# A nanobody against 7,8-dihydroneopterin aldolase

Target, 7,8-dihydroneopterin aldolase from Bacillales: MDKIFVEGMRFYGYHGAYRAENELGQRFNADVVLEMDTRNAASTDELEDTVNYALVYSLAQEIIEGDAVQLVETLANRLADRLLEVFPPVQGVTVKVTKPDPPIHGHYNAVAVEVSRERRRNEH

Starting nanobody, numbered sequentially: EVQLVESGGGLVQAGGSLGLSCSASGLSGLFLAMGWYRQAPGKQREFVARISLAGTLEYADTVKGRFTISRDNAKNTVYLQMNSLKPEDTAVYYCSSTDWLKQEYWGQGTLVTVSS

Predicted starting complex, target first:
Amino acid sequence: MDKIFVEGMRFYGYHGAYRAENELGQRFNADVVLEMDTRNAASTDELEDTVNYALVYSLAQEIIEGDAVQLVETLANRLADRLLEVFPPVQGVTVKVTKPDPPIHGHYNAVAVEVSRERRRNEH
Amino acid sequence: EVQLVESGGGLVQAGGSLGLSCSASGLSGLFLAMGWYRQAPGKQREFVARISLAGTLEYADTVKGRFTISRDNAKNTVYLQMNSLKPEDTAVYYCSSTDWLKQEYWGQGTLVTVSS
């Protein structure tokens, strides 16, 4: 299955389980991989036969810069679900949401959650 | 070329219900937002309802609780279910959409008449 990458999207949000996160906010990064057969789009050379990357960004922005949630898992799962719903040709998605500067004790580069989803072809 | 086609308008008695739909074509079907506006005779076009790509809903105060907007992304179609209709809901209802370039598109409108 071919892959389409929309990587390095950077946002600012107020998600988190800690009060400081909800009050001060922080940066969040998102990386999206979409799995679809690209051969039809290549033969037609039409934007409507593939995924418009600007819409992937806008969808991620709306979710990650929207109403605060506690868990990065929530953001990642919501974005993955919406990507499958919004883009019918997509057969699978992988979404990684990263906190590059989490306000927690320790020495590390980042905290991230990555989720994967596949389209259920036989479900109504 | 983007085209928006509304359907479902008509005459209905006060207290009744009516469902509108709007199909969009001409782009790979992906609008950031889709929504409804209305214009009564002699008045300015006013906002009714909007639904974003992520599913965020917005309603004008005058229709909250009575109207429900939804969208079917696979069909690139937006719906407006109008319940508890009042004579003041009489208007031409216009479908609107916003593409990823922030361009706005409008349908030709469908007339809804609510009789007493």

All structures and effects on binding were computed predictions, not measurements.

## S to H at position 28, L to Y at position 53

Judged against the starting design, this variant's predicted hold on the target was looser. Binder S28 had grazed target L47 and E48, while L53 had rested against target L55 and V86, its backbone hydrogen-bonded to target R82. The variant could not be placed reliably. Tyrosine may have crowded the leucine's site, but neither change was tested alone.

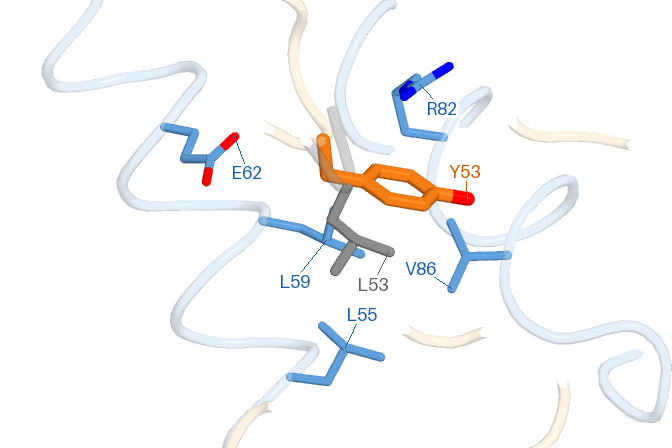
L to Y at position 53 near target L55, R82 and V86, with the old side chain gray, the new orange and target residues blue. These views use one predicted model apiece and draw its polar contacts as dashes; the text counts only contacts that most of the models share.

## G to Q at position 29

With glutamine at 29, modelled binding rose. Glycine had made no steady contact, whereas Q29 lay against target L47 and N52 and hydrogen-bonded to the L47 backbone. The amide's reach apparently outweighed contacts lost by binder L30 and A54. This variant became the working design.

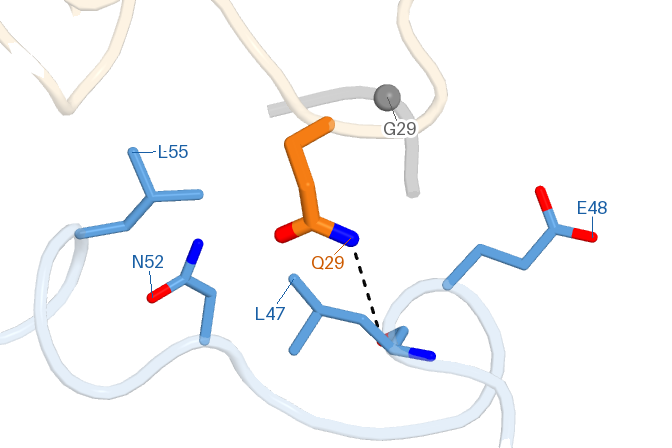
G to Q at position 29, with target L47 and N52.

## L to Q at position 27, W to Y at position 100

The Q27/Y100 variant was expected to bind more tightly than the working design. Position 27 made no steady contact before or after. Y100 kept tryptophan's packing against target N52, A54 and L55 but lost L47, and binder A54 regained a backbone hydrogen bond to target E62. A smaller ring seemed sufficient, though the credit could not be divided. Both changes were kept.

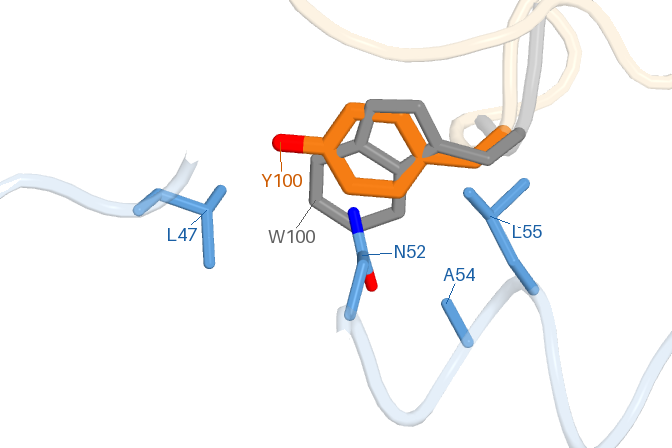
W to Y at position 100, with target L47, N52, A54 and L55.

## L to K at position 32

Predicted binding with lysine at 32 was reduced, and leucine stayed. Both side chains touched target S58, so the contacts did not explain the loss. Partly burying a charge may have carried a cost.

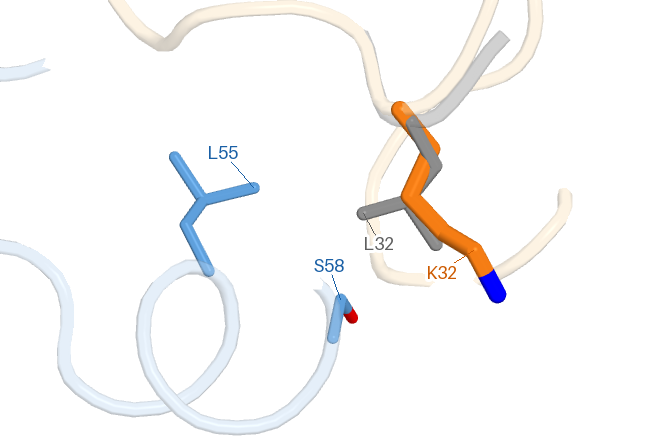
L to K at position 32, with target L55 and S58.

## L to Y at position 53, Y to D at position 100

Computed binding after these changes was much weaker, and no dependable pose emerged. Aspartate removed the ring that had covered target N52, A54 and L55, and a short, charged group probably suited that largely nonpolar patch poorly. Replacing binder L53 beside target L55 and V86 may also have contributed.

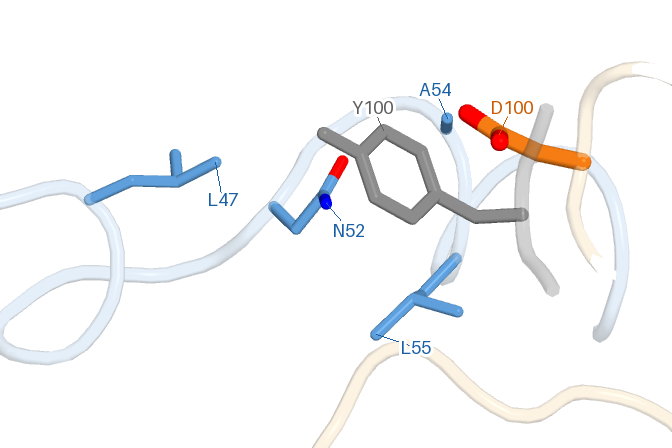
Y to D at position 100, laid onto the earlier pose beside target N52, A54 and L55.

## L to A at position 30, L to M at position 53

Compared with the working design, the A30/M53 variant's modelled hold was firmer. Position 30 still only brushed target L55 and V86. M53 lost leucine's backbone bond to target R82 but added target S58 and L59 to its packing, suggesting that a flexible chain followed this helical surface well. Binder S28 also gained hydrogen bonds to target E48. Both changes were carried forward, their separate effects unknown.

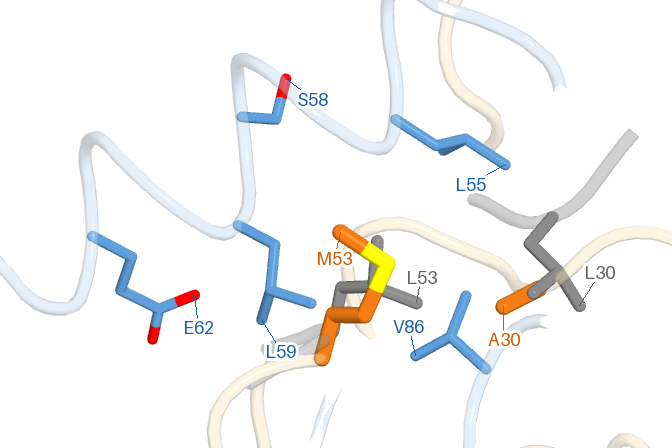
L to M at position 53 and L to A at position 30, with target L55, S58, L59 and V86.

## Q to Y at position 29, A to V at position 54

With this pair, predicted binding dropped sharply, leaving the pose uncertain. Binder Q29 had hydrogen-bonded to target N52 and the backbones of L47 and T50, while binder A54 had held target E62 and R82 through its backbone. Extra bulk at either site could have disrupted these close approaches.

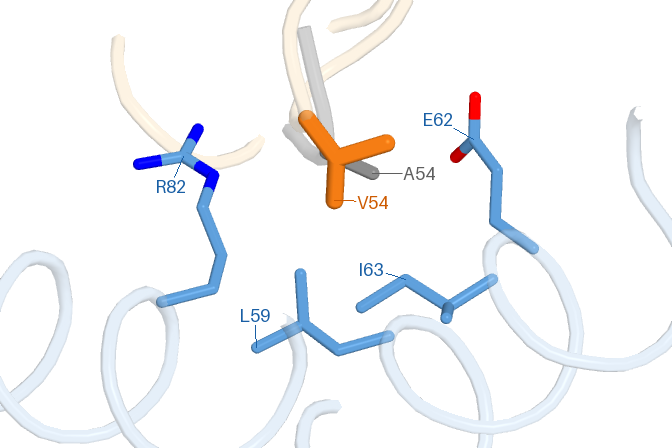
A to V at position 54, with target L59, E62, I63 and R82.

## L to Y at position 32

The Y32 variant was expected to bind far less tightly than the working design. Leucine had skimmed target L55 and S58. Tyrosine pressed against both, reached target L59 and E62, and hydrogen-bonded to E62 and the S58 backbone. However, binder S28 and Q29 lost their bonds to target E48 and L47, respectively. The ring may have made its contacts by displacing a more valuable part of its own loop.

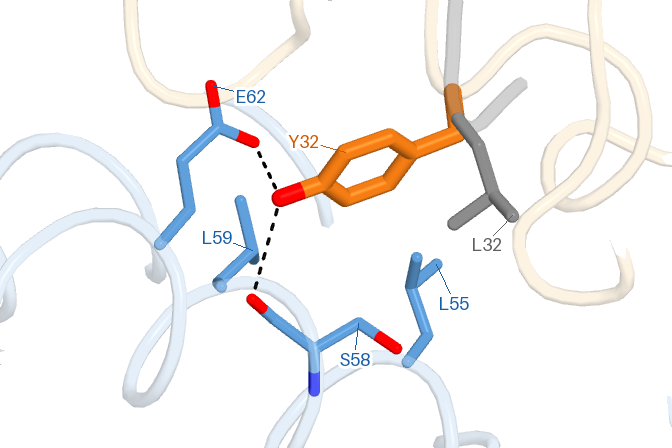
L to Y at position 32, with target L55, S58, L59 and E62.

## S to K at position 52

Predicted binding improved with lysine at 52. Serine's hydrogen bond to target E62 gave way to packing, and the backbones of binder M53 and G55 gained bonds to that glutamate, although M53 left target V86. Lysine may have helped the loop settle around the negative charge, though no salt bridge was seen. The change was kept.

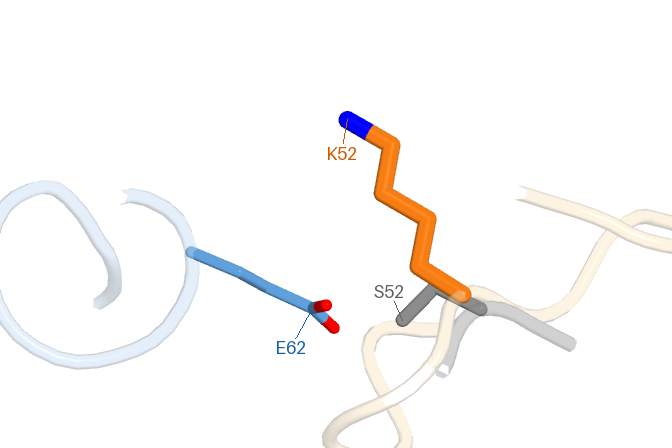
S to K at position 52, with target E62.

## Q to L at position 27, Q to G at position 29

Computed binding after these two reversions was much weaker. Position 27 lost only a glancing contact with target E48, but position 29 lost its whole network with target L47, E48, N52 and L55. Given the earlier gain from Q29 alone, its removal was the likelier cause.

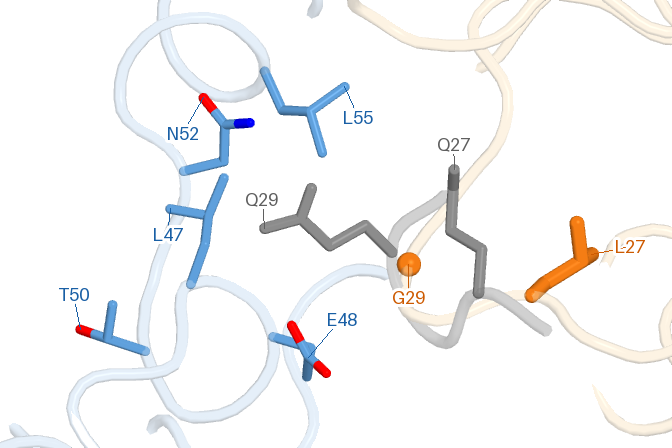
Q to G at position 29 and Q to L at position 27, with target L47, E48 and N52.

## S to D at position 28, K to T at position 52, Y to F at position 100

Against the working design, this variant's predicted hold was far looser. D28 replaced serine's hydrogen bonds to target E48 with a nearby like charge. T52 bonded to target E62, but three binder backbone bonds to that residue disappeared. F100, lacking the hydroxyl, kept target A54 and L55 but lost N52. Any of the three could have hurt.

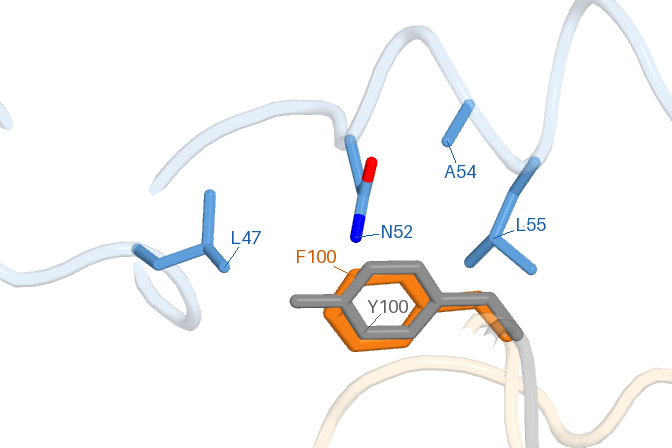
Y to F at position 100, with target N52, A54 and L55.

## M to F at position 53, A to P at position 54

With F53 and P54, modelled binding fell steeply, and no reliable pose was found. Binder M53 had lain along target L55, S58 and L59, where a rigid ring might fit poorly. Proline also lacks the backbone NH that binder A54 had probably donated to target E62.

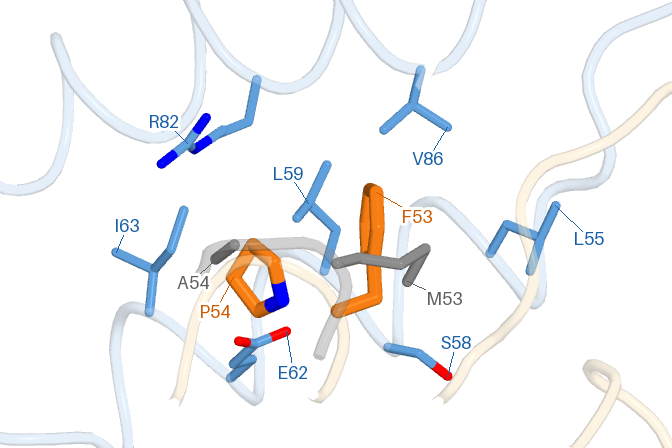
M to F at position 53 and A to P at position 54, laid onto the earlier pose near target L59, E62 and R82.

## L to S at position 32, K to H at position 52, M to W at position 53

This variant was expected to bind much less tightly than the working design. Binder K52 had leaned on target E62, and M53 on target L55, S58 and L59, while L32 had made only light contact. The new contacts could not be established, although tryptophan's bulk was a plausible obstacle.

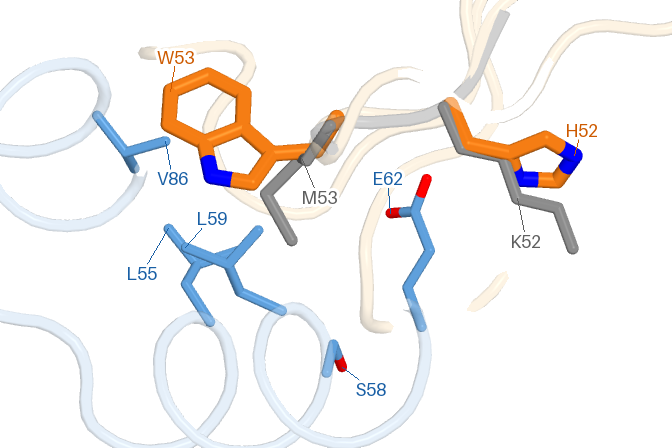
M to W at position 53 and K to H at position 52, laid onto the earlier pose near target L55, L59 and E62.

## T to I at position 56

Predicted binding with isoleucine at 56 was reduced, and threonine stayed. T56 had hydrogen-bonded to target E62 through both side chain and backbone. I56 kept only the packing, suggesting that a hydroxyl served this carboxylate better than extra hydrocarbon.

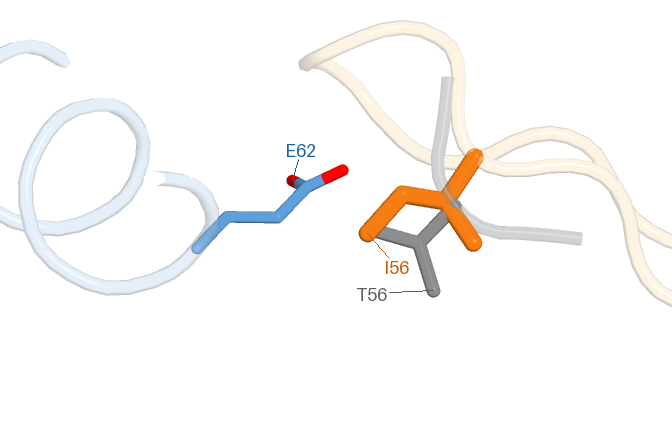
T to I at position 56, with target E62.

## A to S at position 33, G to Y at position 55, L to T at position 57

Computed binding after these changes was stronger. Positions 33 and 57 had no steady target contact before or after. Y55 preserved glycine's backbone bond to target E62, lay against target R82 and hydrogen-bonded to target E85, while binder M53 regained target V86. Tyrosine offered the most visible explanation, but indirect help from the other changes remained possible. All three were kept.

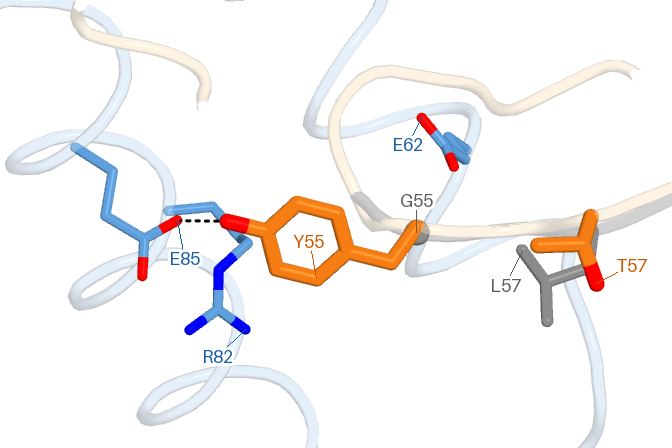
G to Y at position 55 and L to T at position 57, with target E62, R82 and E85.

## Q to E at position 29, Y to I at position 55

Relative to the working design, the E29/I55 variant's modelled hold was much looser, and its pose was unresolved. Glutamate could not donate glutamine's side-chain hydrogen bonds and may have been repelled by target E48. Isoleucine lacked the ring and hydroxyl that had met target R82 and E85.

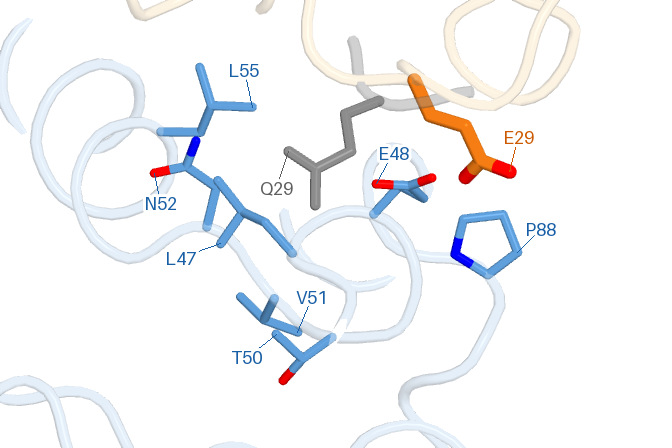
Q to E at position 29, with target L47, E48 and N52.

## Y to P at position 55

With proline at 55, predicted binding dropped, and tyrosine stayed. P55 only grazed target E62 and R82, losing the hydrogen bonds to target E62 and E85. New backbone bonds from binder M53 and A54 to target R82 apparently did not compensate.

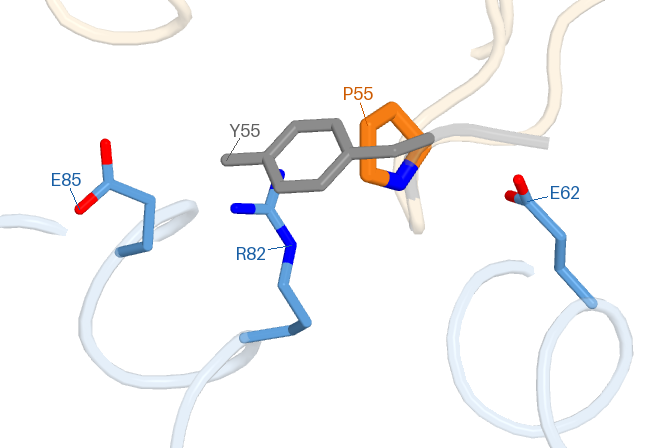
Y to P at position 55, with target E62, R82 and E85.

## The final design

The best design carried Q27, Q29, A30, S33, K52, M53, Y55, T57 and Y100. It was predicted to bind far better than the starting nanobody, with a confidently modelled interface.

Final sequence: EVQLVESGGGLVQAGGSLGLSCSASGQSQAFLSMGWYRQAPGKQREFVARIKMAYTTEYADTVKGRFTISRDNAKNTVYLQMNSLKPEDTAVYYCSSTDYLKQEYWGQGTLVTVSS

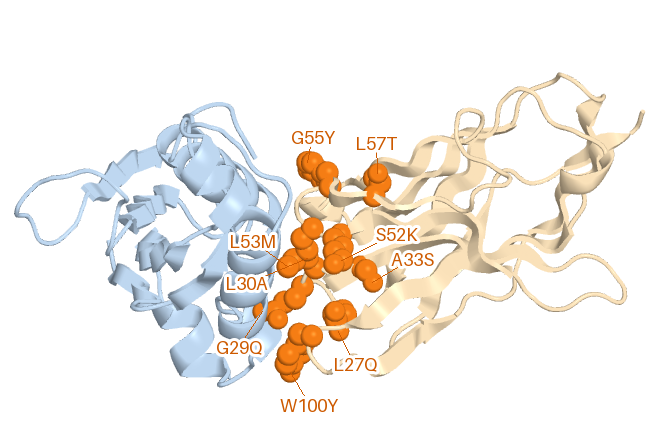
The final complex, with the target pale blue, the binder pale orange and changed side chains as orange spheres.

## What this target wants from a binder

In CDR1, the predictions favored neutral hydrogen-bonding side chains: S28 for target E48, and Q29 for target N52 and the L47 backbone. In CDR2, they favored surrounding target E62 with lysine at 52, the backbone of 53 to 56, a small residue at 54 and a hydroxyl at 56.

The favored packing came from flexible M53 against target L55, S58, L59 and V86, and from two tyrosines: Y55 by target R82 and E85, and Y100 over target L47, N52, A54 and L55. The binder's framework residue N73, never varied, also met target E85 and V86.

Single changes argued against lysine or tyrosine at binder position 32, proline at 55 and isoleucine at 56. Combined changes cautioned, less conclusively, against aromatic rings at 53, valine or proline at 54, and acidic residues at 28, 29 or 100. Added contacts did not ensure better predicted binding when existing hydrogen bonds were lost.